User: The target is a PIN domain nuclease from a Microbacterium toxin-antitoxin system: MTSFLLDTHVWLWMLDDNPRLRGRIRAIVQDESSDLHLSAASLWEISIKMHQGRLRLAGSTEEHLRDRLRVTRVSAVPIDASDAFAAGALPHHHADPFDRMIVTHARALKVPLLTADPRLAAYDVETVMD
The starting binder is this nanobody: EVQLVESGGGLVQPGGSLRLSCVGSGRFSGYTLAGWYRQAPGQEPEFLARIVLSRYTEYADSVKGRFTISRDLAKSTVYLQMDYLKPEDTAVYYCNAIRLLYGDEAWGQGTQVTVSS
Which site are we looking at?

Expert: A largely helical surface of the target, where hydrophobic M14, L15 and V71 lie among charged residues such as D16, D17, E32 and R73. Numbering is sequential along each chain, without an antibody scheme. All structures and binding effects here are computed, not measured.

User: What do G30R, L53S and Y102W do to the nanobody?

Expert: They alter CDR1, CDR2 and CDR3, respectively. The starting design has no reliable placement on the target, so its contacts are unknown. This candidate is a poorer predicted binder and is not placed reliably either.

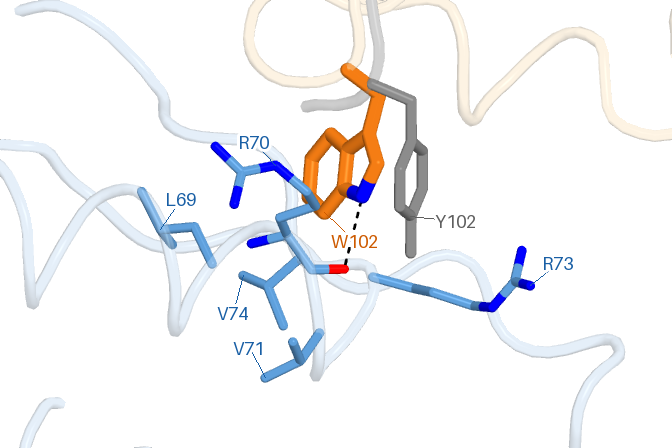
Y102W, with the old binder laid onto the new pose, shows the old side chain in gray, the new in orange and target R70, V71 and R73 in blue. These views use one predicted model apiece and draw its polar contacts as dashes; the text goes by what most predictions agree on, which may be fewer bonds.

User: What about S54N alone?

Expert: This substitution trades a CDR2 hydroxyl for an amide. Predicted binding is about the same, so the starting design stays. N54 makes no consistent contact with the target.

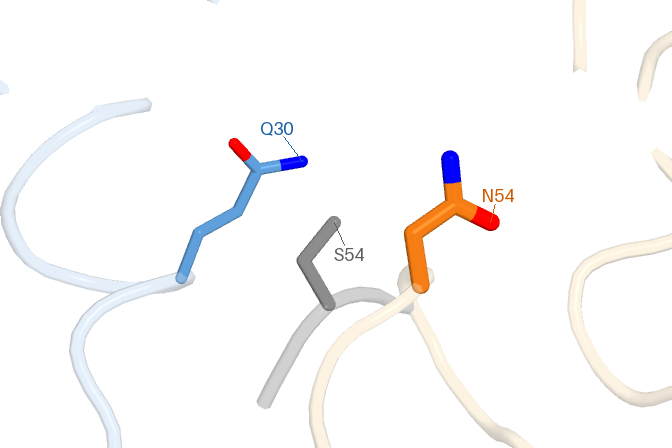
S54N is shown with target Q30.

User: And G30N, V52H and E58Q?

Expert: CDR1 loses a flexible glycine, while CDR2 loses a small hydrophobic side chain and a negative charge. The candidate comes out behind in the prediction, with no dependable contacts to explain why.

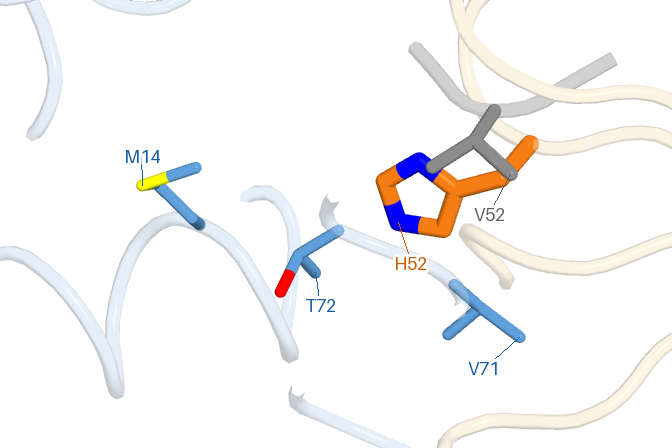
V52H is shown with target M14, V71 and T72.

User: How do Y56L and L100F fare?

Expert: They remove an aromatic ring from CDR2 and add one to CDR3. The pair is expected to reduce affinity, and the binding position remains uncertain.

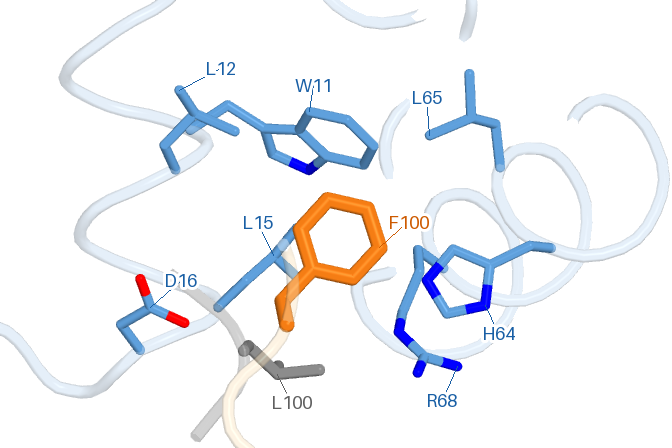
L100F appears with target L15, H64 and R68, with the old binder laid onto the new pose.

User: What about S54Y with R55K?

Expert: Both are in CDR2, one adding bulk and the other keeping a positive charge. The prediction is essentially unchanged, still with no settled pose, and neither is kept.

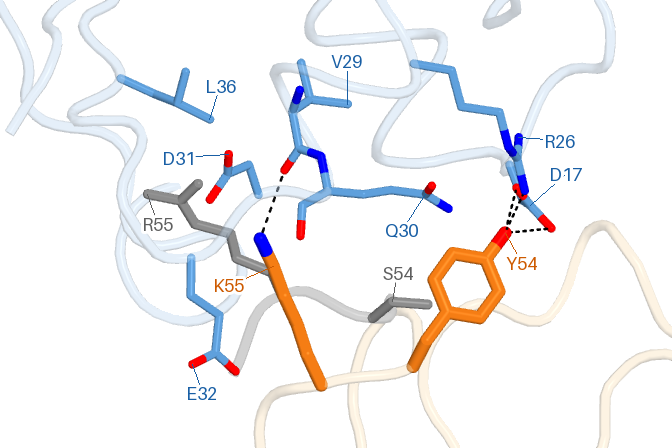
S54Y and R55K are shown with target D17, Q30 and E32.

User: And R50F, R99E and L100E?

Expert: These remove an arginine each from CDR2 and CDR3 and put two acids in CDR3, making the binder more negative. The candidate is inferior by the score. Its placement is too doubtful to blame any particular repulsion.

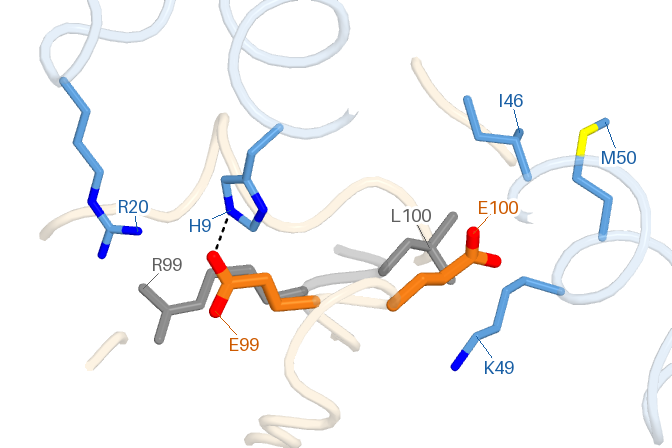
R99E and L100E appear with target H9, R20 and K49, with the old binder laid onto the new pose.

User: What if R99E comes with R50Y and L100N instead?

Expert: The same arginines go, but position 100 becomes neutral and polar. This candidate is also predicted to bind more weakly, without a trustworthy pose. Both sets share R99E, but neither isolates it.

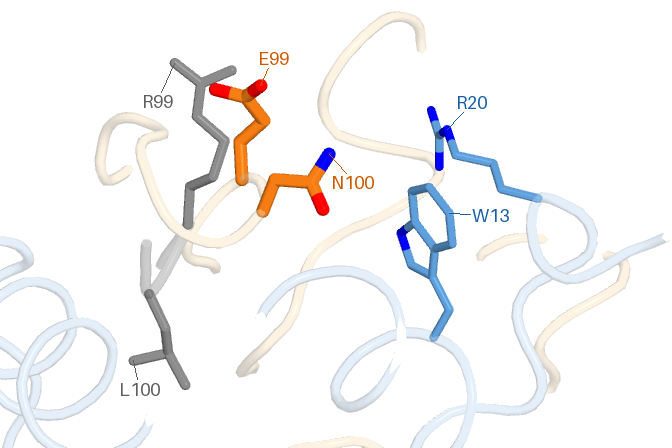
R99E and L100N appear with target W13 and R20, with the old binder laid onto the new pose.

User: What do S54H, R55K and Y102W do?

Expert: They add an imidazole and swap one basic residue for another in CDR2, and enlarge a CDR3 ring. The candidate is about level in the prediction and still has no clear placement. The starting sequence remains the best design so far.

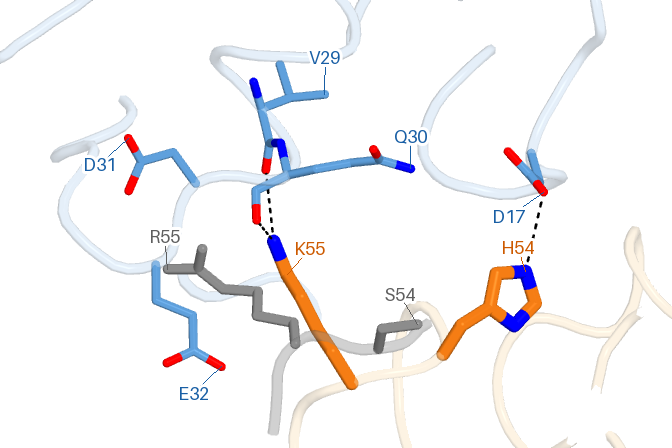
S54H and R55K appear with target D17, Q30 and E32, with the old binder laid onto the new pose.

User: How about T32S, S54N and R99L?

Expert: T32S removes a methyl group in CDR1, S54N returns in CDR2, and R99L replaces a CDR3 charge with a hydrophobic side chain. This is a better predicted binder and becomes the best design so far.

It has a defined pose. Binder S32 rests against target L15 and hydrogen-bonds to the backbone of target M14, L15 and D17. Binder L99 lies against target D16, and N54 grazes target Q30. A small hydroxyl may fit closely against that backbone, and losing the long arginine may ease the approach. S54N alone made no difference, which suggests that one or both of the others matter.

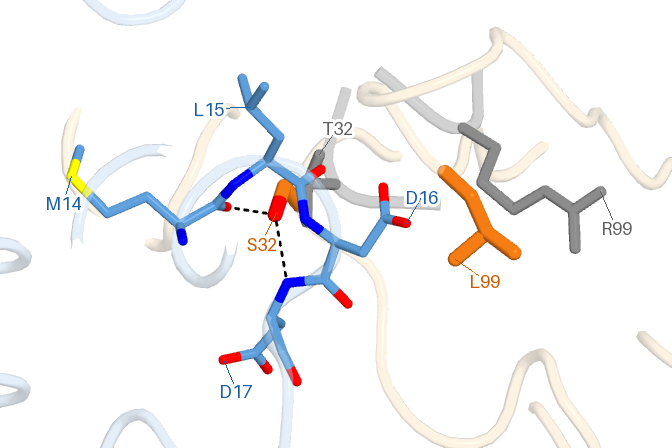
T32S and R99L are shown with target M14, L15, D16 and D17.

User: What happens with L101V and Y102T on that design?

Expert: In CDR3, L101 sits against target L15, and its backbone hydrogen-bonds to target D16 and H64. Y102 leans on target R56. The candidate is predicted to bind far more weakly and is dropped. The pose becomes uncertain again. Two shorter, beta-branched residues may lose packing or distort the loop, though their effects cannot be separated.

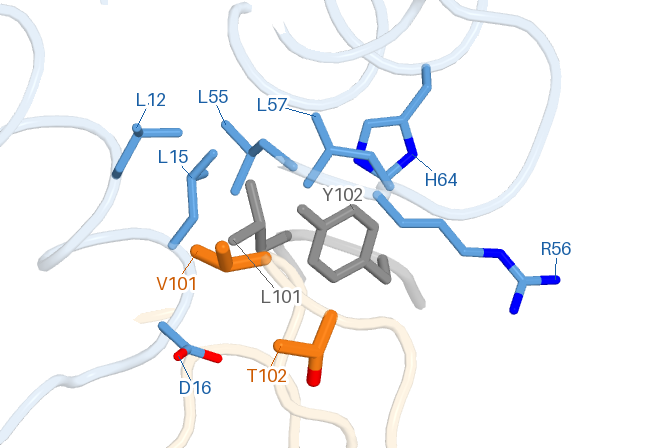
L101V and Y102T are shown with target L15, D16, R56 and H64.

User: And G30R with Y102R?

Expert: G30 in CDR1 only brushes target D16 and D17, while Y102 has its contact with target R56. The pair is expected to enhance affinity, and both are carried forward.

Binder R30 lies against target D17 and P19, forming a salt bridge with D17 and a hydrogen bond to its backbone, though it also nears the like-charged target R26. Binder R102 makes only glancing contacts, including target L55 and H64, and binder R55 gains packing against target E32. Pairing with an acid makes R30 the likelier contributor, but no candidate isolates it. G30R was also in the first, poorer set, so context probably matters.

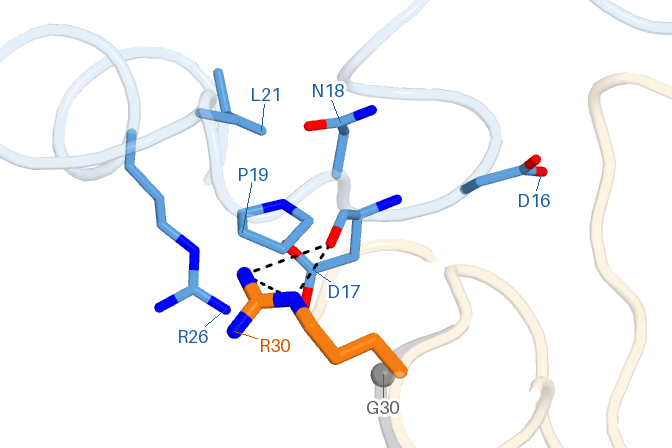
G30R is shown with target D17, P19 and R26.

User: What about S32P and L53S?

Expert: S32 in CDR1 hydrogen-bonds to the backbone of target M14, L15 and D17, and L53 in CDR2 rests on target M14. The candidate comes out far behind in the prediction, so neither stays.

P32 touches target L15 and D16 without those hydrogen bonds, and S53 scarcely reaches target M14 and Q30. Binder R55 and L99 also lose their packing against target E32 and D16, respectively. Losing the hydroxyl at 32, the hydrophobic contact at 53, or both could explain the result.

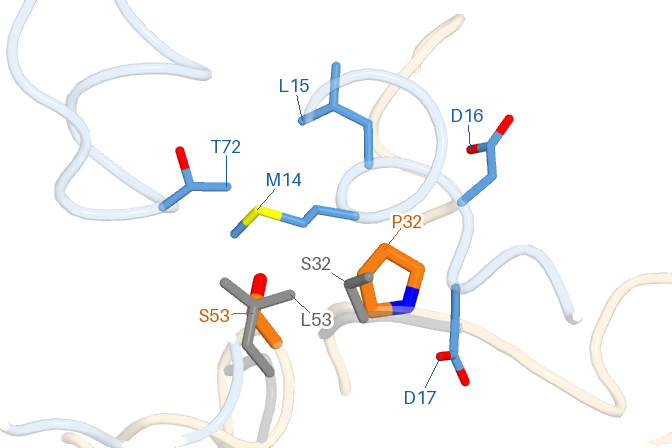
S32P and L53S are shown with target M14, L15, D16 and D17.

User: What does L101P do?

Expert: Here L101 in CDR3 nestles against target L15 and L55, with its backbone bonded to target D16 and H64. The candidate is a much poorer predicted binder and is set aside. It has no reliable pose. Proline lacks a backbone NH, restricts the loop and has less reach than leucine, so it plausibly disrupts both bonding and packing.

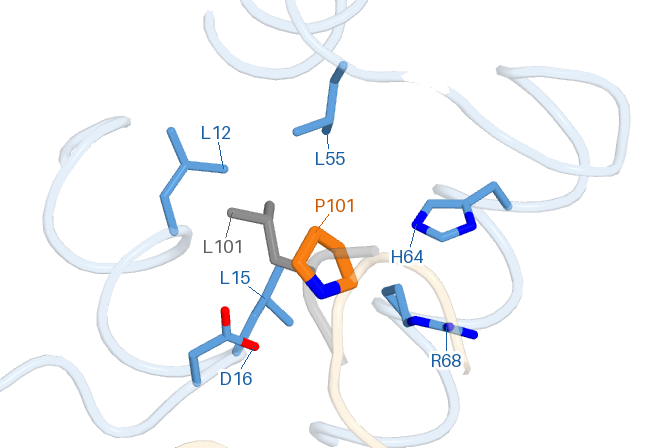
L101P, laid onto the earlier design's pose, appears with target L15, D16, L55 and H64.

User: And L53V?

Expert: This shortens the CDR2 side chain that rests on target M14. The candidate is predicted to bind more tightly and becomes the best design so far.

V53 contacts both M14 and T72 of the target. Binder N54 and the backbone of binder Y31 gain hydrogen bonds to target D17, and N54 settles against target Q30. Binder R30 is no longer close to target R26, although S32 loses its bonds to target M14 and D17. A compact hydrophobic residue seems to let the neighboring loops seat more favorably.

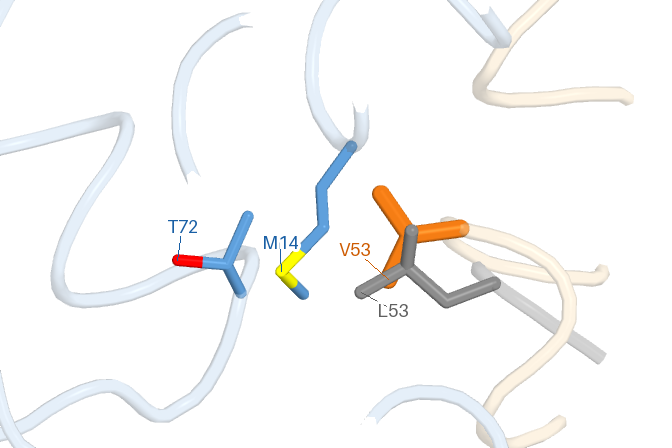
L53V is shown with target M14 and T72.

User: What about V53P?

Expert: It replaces the valine lying against target M14 and T72. The candidate is far inferior by the score, so valine stays.

P53 meets target D17 instead. Binder R55 gains a hydrogen bond to the backbone of target R73, but CDR1 loses R30's packing and Y31's bond with target D17, along with S32's packing against target L15. Proline probably reshapes CDR2, leaving the hydrophobic patch and unsettling CDR1.

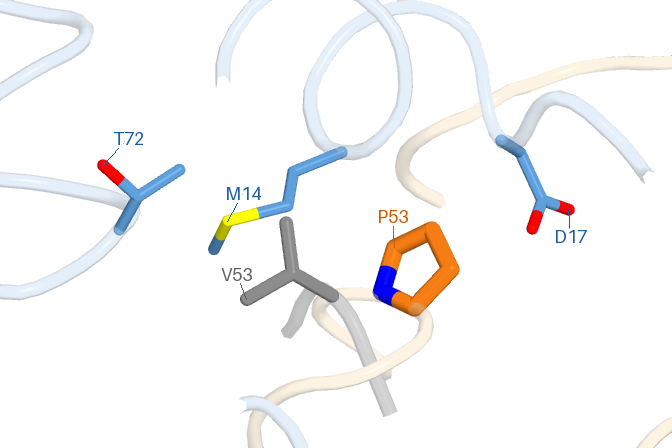
V53P is shown with target M14, D17 and T72.

User: Which design is best overall?

Expert: The one carrying G30R, T32S, L53V, S54N, R99L and Y102R: EVQLVESGGGLVQPGGSLRLSCVGSGRFSRYSLAGWYRQAPGQEPEFLARIVVNRYTEYADSVKGRFTISRDLAKSTVYLQMDYLKPEDTAVYYCNAILLLRGDEAWGQGTQVTVSS
It is a far better predicted binder than the start, with a confidently modelled interface.

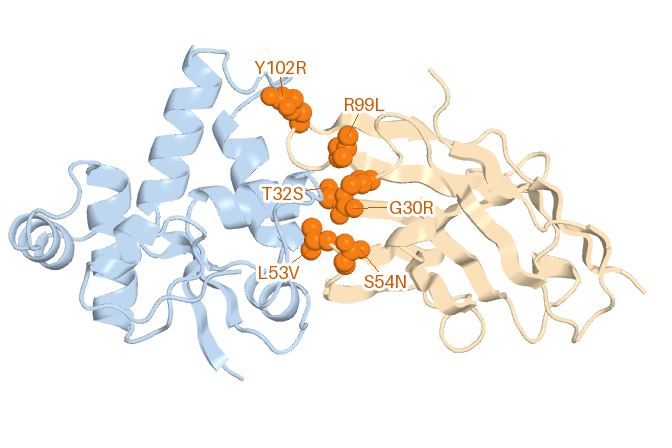
The final complex shows the target in pale blue, the binder in pale orange and the side chains that differ from the start as orange spheres.

User: What does this target want from a binder?

Expert: The predictions favor polar partners around target D17, which takes hydrogen bonds from binder N54 and the Y31 backbone, and a salt bridge from framework R71. Nearby, binder R30 lies along target D17 and P19, and the small S32 bonds to the backbone of target L15.

In CDR2, they favor a compact hydrophobic residue at 53, with valine ahead of leucine against target M14 and T72. Binder V52 and Y56 cover target V71, E58 pairs with target R73, and R55 bonds to the backbone of target V29, D31, S34 and T72. None of those four is varied alone, so their value is inferred from contacts.

In CDR3, they favor leucines at 100 and 101, which pack against target L15 and bond to its backbone, while R102 rests on target L55.

They disfavor proline at binder 53 or 101, and the pairs S32P with L53S and L101V with Y102T, all of which appear to disturb hydrophobic packing and the backbone hydrogen bonds around it.